A glutamate on an exposed helix sits at the heart of this binding site, surrounded by side chains from a nanobody's CDR1 and CDR3 loops. It belongs to the target, a metallopeptidase family protein from unclassified Elusimicrobiota. Nothing here is measured: structures and binding outcomes alike are computed predictions.

Target sequence: MKVARSRFIDLAEEAFADVPEVFRRLVFNVAIDVRARPGPEAGRWSGSRSLLGLYTGLPREDMAAVDAGPHLPARIVLYQANIESCCGDEADLRRQLRLTLRHELAHHFGFSDAELRRKWPEGA

Starting nanobody: QLQLVESGGGLVQAGGSMRLSCAASRNIAGFVMGWHRQAPGKQRELVAKIYYDITNYADSVKGRFTISRDNTKNTVYLQMNSLKVEDTAVYYCAAESFVNLRVYWGQGTQVTVSS

Here is the predicted structure of the unmutated complex.
Amino acid sequence: MKVARSRFIDLAEEAFADVPEVFRRLVFNVAIDVRARPGPEAGRWSGSRSLLGLYTGLPREDMAAVDAGPHLPARIVLYQANIESCCGDEADLRRQLRLTLRHELAHHFGFSDAELRRKWPEGA
Amino acid sequence: QLQLVESGGGLVQAGGSMRLSCAASRNIAGFVMGWHRQAPGKQRELVAKIYYDITNYADSVKGRFTISRDNTKNTVYLQMNSLKVEDTAVYYCAAESFVNLRVYWGQGTQVTVSS
Repeated sequence: MKVARSRFIDLAEEAFADVPEVFRRLVFNVAIDVRARPGPEAGRWSGSRSLLGLYTGLPREDMAAVDAGPHLPARIVLYQANIESCCGDEADLRRQLRLTLRHELAHHFGFSDAELRRKWPEGA
Repeated sequence: QLQLVESGGGLVQAGGSMRLSCAASRNIAGFVMGWHRQAPGKQRELVAKIYYDITNYADSVKGRFTISRDNTKNTVYLQMNSLKVEDTAVYYCAAESFVNLRVYWGQGTQVTVSS
């Protein structure tokens, strides 16, 4: 299915608001971008039709800032066209946005996907 | 579409108090909420912002204005005390999104402080 970019942003905002408060309050130094498809920021995945999201931070290879004060900005990119291509309706789109955000936030917090799934099981 | 509707403005004497409200059409938990104001012939300026317990105020209103939020009502408030004539402006509610750094604005409410 396809929605206007402005509607997709609305749905992404709702999905972010569904993040449990304990995690959401820690995400204030992250920007969430919406793009159609992976570009140069995705490296070898540029032009991928299957990559739904991407987490990028500054090139530090160091996760030490996870529980400290202000951190260098990180980015979550949501790939609208790729996400839409695996959704049949808006309910699917809402669910996929929650799942994609949970996956990328796991990278932000240094959790495995399984660990964050246990702490935030619902993408329904 | 996040819709914001301000209320509570009007005429007040200098030294008085007034409370503004901003009702949101969606869950505001994921936004940085704030108040801005624009006096005639001036640029819009930040008055106050709130994200969870973290607040920030313009120097010109510190100690006199208080921003607060009620998540159960999807509402943000600005309590304005010790009002001055220079506080006269249209006050706008704002919601800052983490997604594409979008900012949503209300239509504004007039506050007029008379001497």

Numbering runs sequentially along each chain, not by an antibody scheme, and the glutamate is target E13. Each trial makes replacements in the parent, the best design so far.

## Trial 1: S97->K

Does S97->K make the complex less stable?

Prediction: Yes, far less stable. Binder S97, in CDR3, rests against target E13 and hydrogen-bonds to it. With lysine, the binder cannot be placed reliably. The charge suits glutamate, but the long side chain probably lacks room. The parent stays.

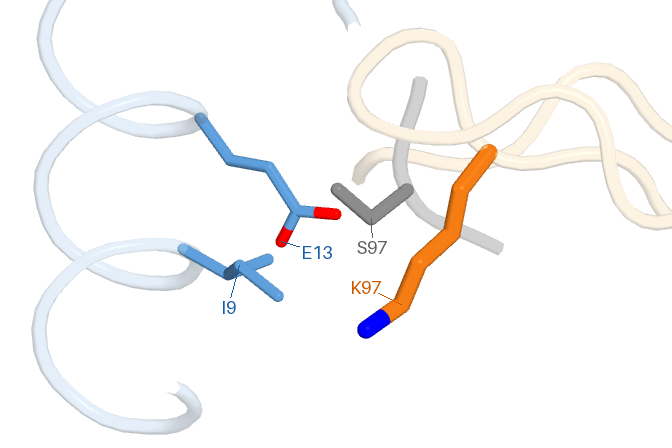
S97->K beside target I9 and E13, with the old side chain gray, the new one orange and target residues blue. Throughout, dashed lines are the polar contacts of just the one model drawn; some don't hold up in repeat predictions, and the text doesn't count them.

## Trial 2: R26->H/F98->M

Which way does binding move with R26->H/F98->M?

Prediction: Sharply downward. Binder R26 forms salt bridges with target D10, E13 and E14, while binder F98 nestles against target F16, V27 and I32. Histidine is mostly uncharged and methionine lacks a ring, so either could contribute. The variant has no dependable pose and is dropped.

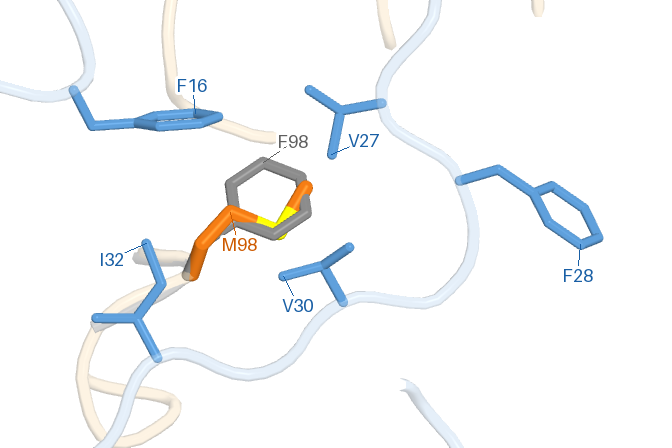
F98->M among target F16, V27 and I32.

## Trial 3: A29->D/N100->K

What does A29->D/N100->K do to binding?

Prediction: It weakens binding. Binder A29 only grazes target R24, whereas D29 forms a salt bridge with it. Binder K100 pairs with target D33 but loses asparagine's hydrogen bond to the target V34 backbone. Binder Q1 and R26 also lose their links to target D10. The new charge pairs apparently fail to repay these losses, and the parent stays.

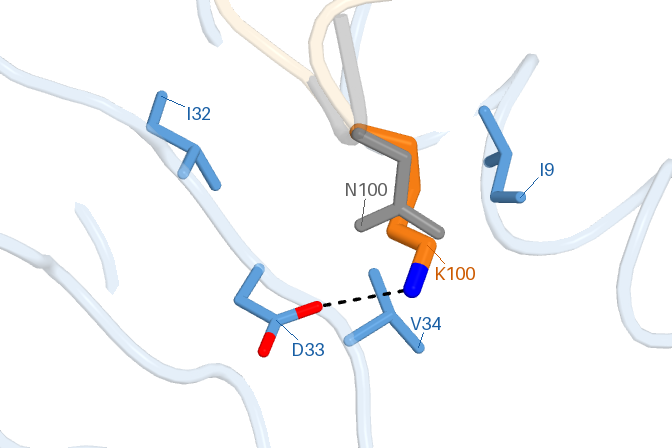
N100->K near target I9, I32, D33 and V34.

## Trial 4: F31->W/F98->D

Does F31->W/F98->D weaken or strengthen the association?

Prediction: It weakens it greatly. Binder F31 lies against target E13, and binder F98 covers a hydrophobic patch. Burying aspartate there is probably costly, and tryptophan may crowd its neighbours, but no trustworthy structure separates these effects. Neither replacement is kept.

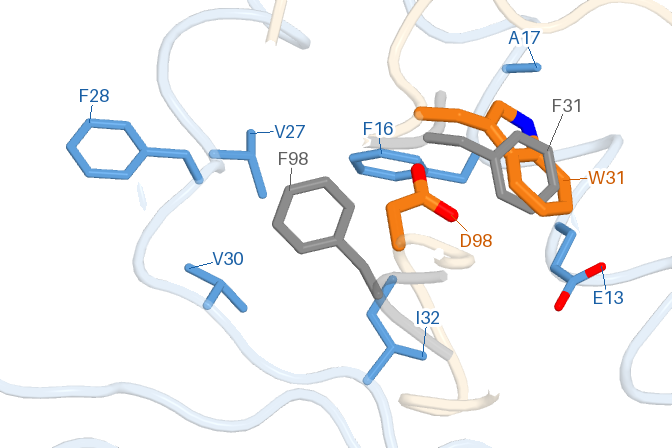
F31->W/F98->D laid onto the parent's pose, with target E13, F16, V27 and I32.

## Trial 5: R26->Y/Y52->W

Is R26->Y/Y52->W bad news for binding?

Prediction: Yes, binding suffers badly. Tyrosine cannot make binder R26's salt bridges. Binder Y52, in CDR2, touches target E21, R24 and R25 and hydrogen-bonds to R24; tryptophan may fit poorly there. The variant's placement is uncertain, either change could be responsible, and both are dropped.

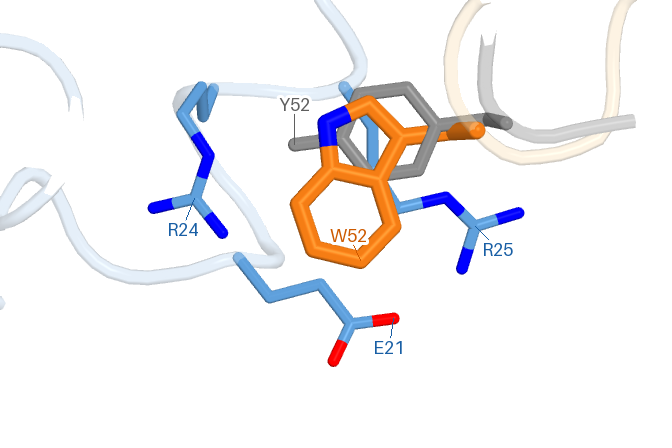
Y52->W beside target E21, R24 and R25.

## Trial 6: F98->V/V99->M

Does F98->V/V99->M destabilize the association?

Prediction: Yes, severely. Next to binder F98, V99 fits among target I9, A12, E13 and I32. Shrinking the ring could leave a gap, while lengthening the valine could overfill its space. No clear binding arrangement emerges, and the parent stays.

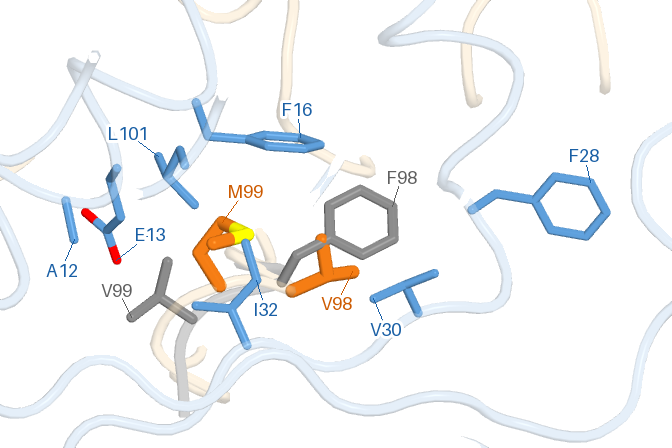
F98->V/V99->M laid onto the parent's pose, with target A12, E13, F16 and I32.

## Trial 7: N100->L

In which direction does N100->L move binding?

Prediction: Neither; it stays about flat. Binder L100 keeps the backbone hydrogen bond with target I32 and leans on target I9 and D33. The bond to target V34 goes, as does binder V99's contact with target I9. Gains and losses seem to cancel, and leucine is not adopted.

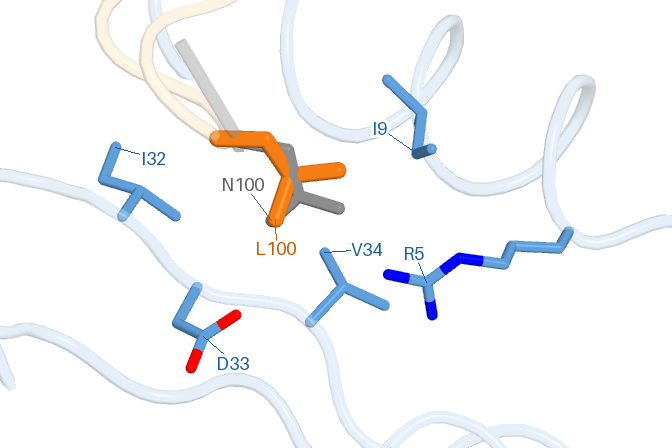
N100->L near target I9, I32, D33 and V34.

## Trial 8: S97->Y

What effect does S97->Y have on binding?

Prediction: It weakens binding greatly. Tyrosine retains a hydroxyl but holds it much farther out than the binder serine that bonds to target E13. The pose becomes unreliable, as with lysine, suggesting that this position needs a small side chain. Serine stays.

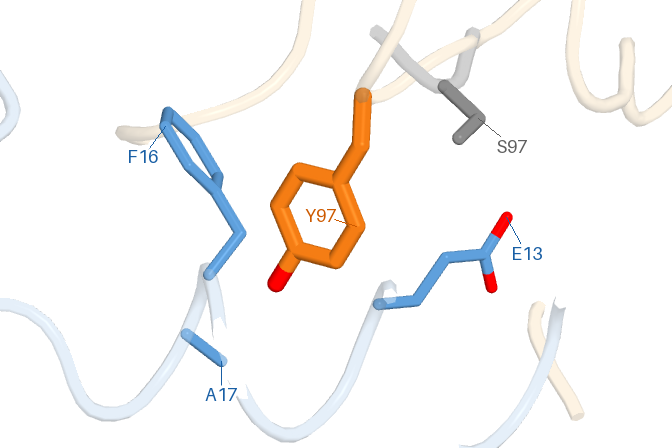
S97->Y beside target E13, F16 and A17.

## Trial 9: G30->Y

Does G30->Y loosen or tighten the association?

Prediction: It does neither. Binder G30, in CDR1, hardly reaches the target, while tyrosine settles against target A17 and R24. Binder R102 gains a hydrogen bond to the target S6 backbone, but binder Q1 and R26 lose their bonds to target D10, and binder F31 leaves target E13. The trade looks even, and glycine stays.

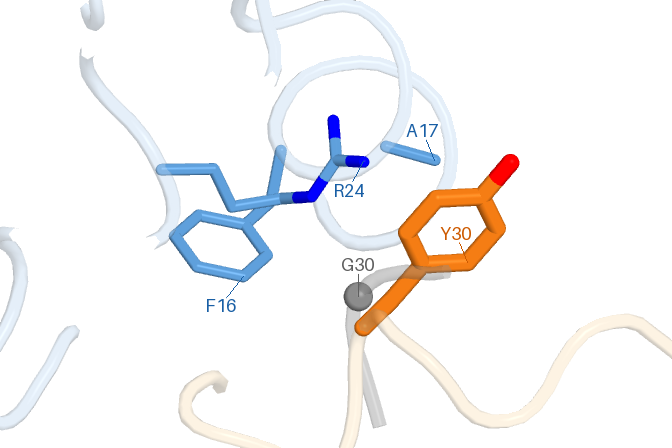
G30->Y near target F16, A17 and R24.

## Trial 10: G30->F

Does G30->F spell trouble for binding?

Prediction: Yes, binding falls steeply. A ring again replaces binder G30 near target F16, A17 and R24, but now no credible pose results. Bulk alone cannot explain this, since tyrosine is tolerated. Its hydroxyl may matter, though the contacts do not show how. The parent stays.

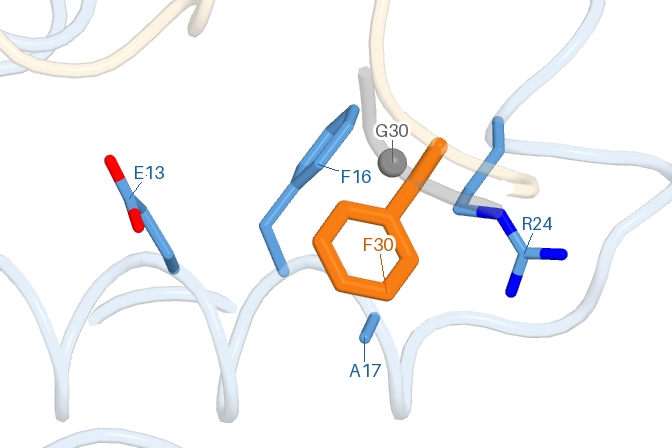
G30->F near target E13, F16, A17 and R24.

## Trial 11: A29->W/Y51->L

Is the complex less stable with A29->W/Y51->L?

Prediction: Yes, much less. Binder Y51 hydrogen-bonds to the target R24 backbone and rests on target R25. Leucine cannot supply that bond, and tryptophan at binder position 29 may crowd target R24. With the pose unresolved, neither can be singled out. Both are discarded.

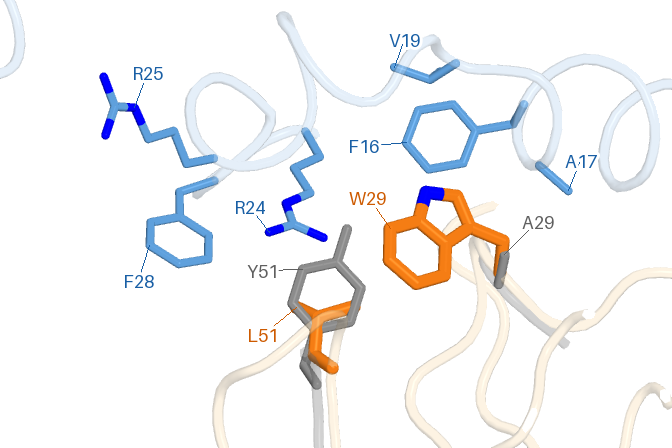
A29->W/Y51->L with target F16, A17, R24 and R25.

## Trial 12: Y51->W/V99->L

Where does binding go with Y51->W/V99->L?

Prediction: Far downward. Tryptophan removes binder Y51's hydroxyl, the likely link to the target R24 backbone, while leucine adds bulk where binder V99 meets target A12 and I32. Either might disrupt the fit. The variant cannot be positioned with confidence and is dropped.

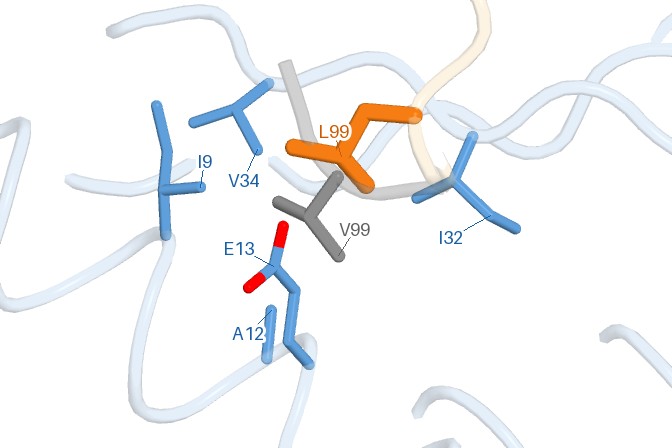
V99->L among target I9, A12, E13 and I32.

## Trial 13: R26->E

What does R26->E do to binding?

Prediction: Nothing notable; binding holds steady. Binder R26's salt bridges to target D10, E13 and E14 vanish, and glutamate finds no lasting partner. Binder Q1 loses its bond to target D10, and binder D53 its bridge to target R25. Meanwhile binder V32, K49 and I54 reach target A68, suggesting a compensating shift. Arginine appears dispensable, but the parent stays.

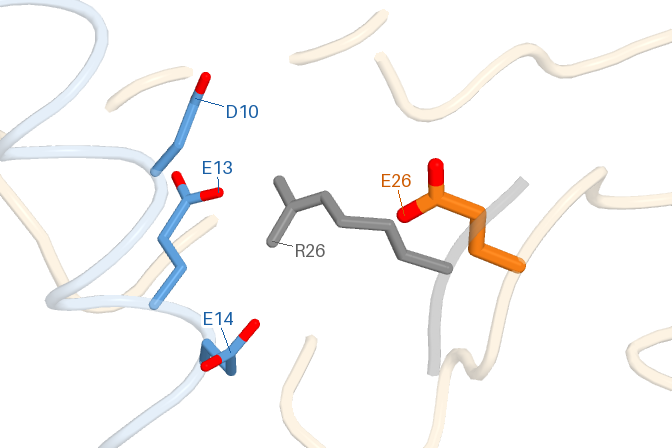
R26->E beside target D10, E13 and E14.

## Trial 14: Y52->K/Y104->N

Does Y52->K/Y104->N strengthen or weaken the association?

Prediction: It weakens it markedly. Lysine at binder position 52 may repel target R24 and R25, and asparagine is probably too short to reproduce binder Y104's hydrogen bond and packing with target E13. No reliable structure distinguishes these explanations, and neither replacement is kept.

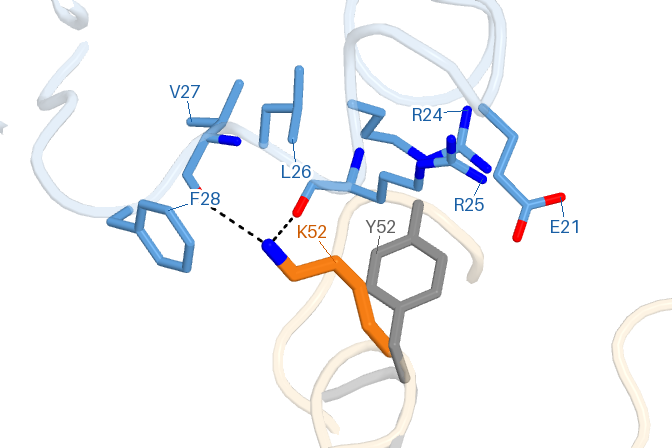
Y52->K near target E21, R24 and R25.

## Trial 15: Y52->F/D53->E

Is Y52->F/D53->E bad news for binding?

Prediction: No, binding rises. Binder F52 still lies against target E21, R24 and R25, without tyrosine's hydrogen bond to R24. Binder E53 preserves the salt bridge to target R25. Shedding the hydroxyl or lengthening the acid may ease the fit, but their contributions are not separated. This variant becomes the parent.

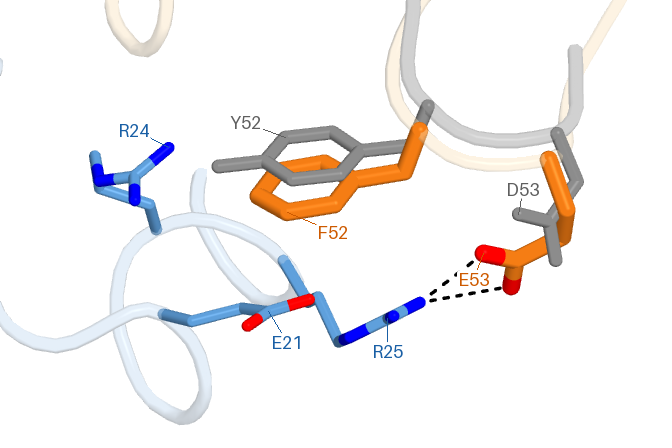
Y52->F/D53->E beside target E21, R24 and R25.

## Trial 16: S97->Y

Does S97->Y make the new parent's complex less stable?

Prediction: Yes, far less stable. Binder S97 still hydrogen-bonds to target E13 in this parent, and tyrosine again leaves the pose uncertain. The CDR2 changes apparently create no extra room in CDR3. Serine stays.

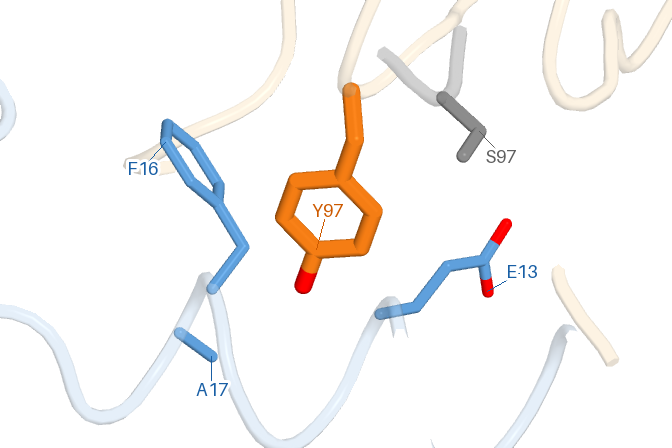
S97->Y with target E13, F16 and A17.

## Trial 17: F52->V

Which way does F52->V move binding?

Prediction: Upward. Binder V52 keeps contact with target E21 and R25 but gives up R24. Binder Y51 now packs against that arginine, and binder R26 against target D10. A smaller side chain may let its neighbours settle closer. Valine joins E53 in the parent.

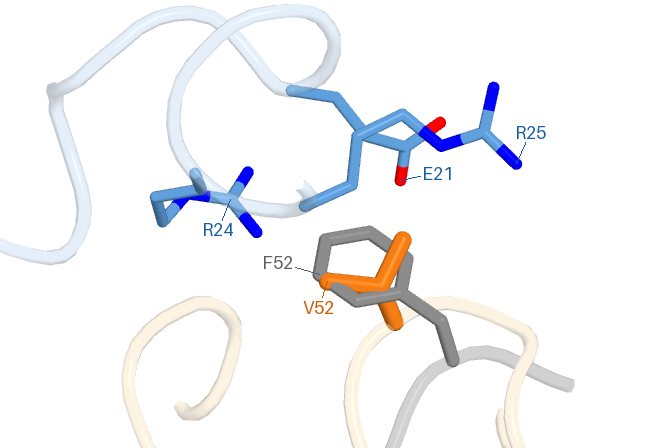
F52->V beside target E21, R24 and R25.

## Trial 18: V99->Q

How does V99->Q affect binding?

Prediction: It weakens binding drastically. Binder V99 occupies a largely nonpolar space between the target helix, at I9 and A12, and the target strand, at I32. Glutamine is probably too long or too polar for it, and no convincing pose emerges. Valine stays.

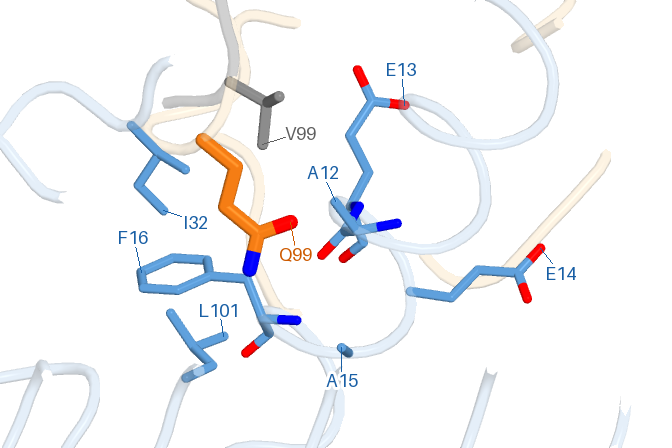
V99->Q laid onto the parent's pose, with target A12, E13, F16 and I32.

## Trial 19: I54->D

Does I54->D weaken or strengthen the association?

Prediction: It strengthens it. Neither residue at binder position 54, in CDR2, steadily touches the target. The only new contact brings binder E53 near target E21, a normally unfavorable meeting of like charges, so the contacts do not explain the gain. Aspartate is kept.

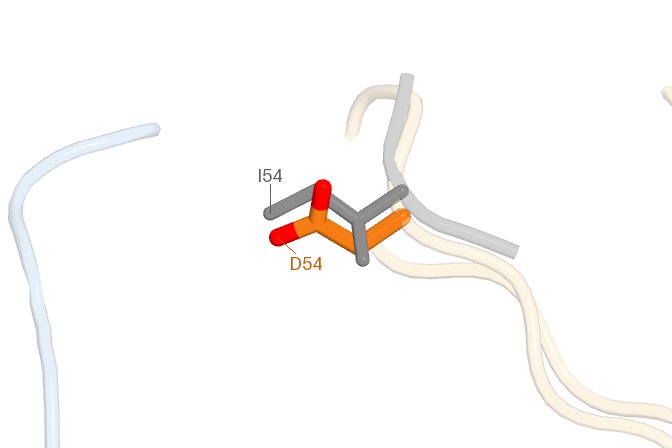
I54->D, with no target residue close enough to be drawn.

## What the target asks of a binder

The best design overall carries Y52->V/D53->E/I54->D, all in CDR2. It is predicted to bind far better than the starting nanobody, with a confidently modelled interface.

Final sequence: QLQLVESGGGLVQAGGSMRLSCAASRNIAGFVMGWHRQAPGKQRELVAKIYVEDTNYADSVKGRFTISRDNTKNTVYLQMNSLKVEDTAVYYCAAESFVNLRVYWGQGTQVTVSS

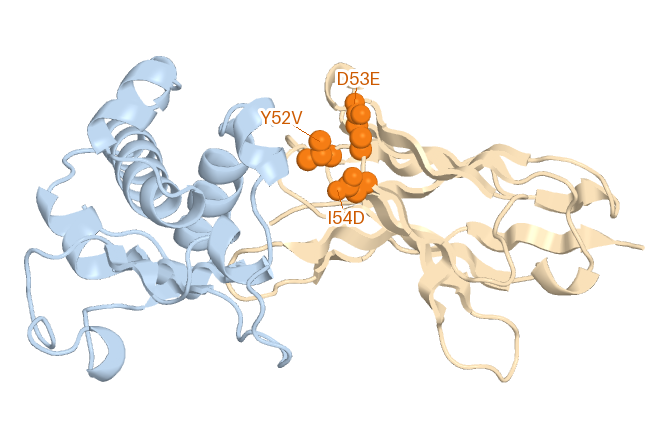
The whole final complex, with the target pale blue, the binder pale orange and the side chains of Y52->V/D53->E/I54->D as orange spheres.

The predictions favor preserving the CDR3 core. Binder F98 supplies an aromatic ring for target F16, V27 and I32, and binder V99 a compact hydrophobic group between helix and strand. The backbones of binder positions 98 and 100 pair with target I32, with asparagine or leucine acceptable at 100. Around target E13, the favored arrangement is a small hydrogen-bonding serine at binder position 97, flanked by F31 and Y104.

In CDR2, the predictions favor keeping Y51 against target R24, with a small nonpolar residue at 52 and aspartate at 54. Glutamate at 53 accompanies them, though its own benefit is untested and its salt bridge to target R25 is absent from the final model.

The predictions argue against bulk at binder position 97, glutamine at 99 and phenylalanine at 30. Replacing binder F98 or Y51 also looks risky, although that evidence comes only from paired replacements. Salt bridges alone are a poor guide here: a variant can gain them while predicted binding falls, or lose them while it holds steady.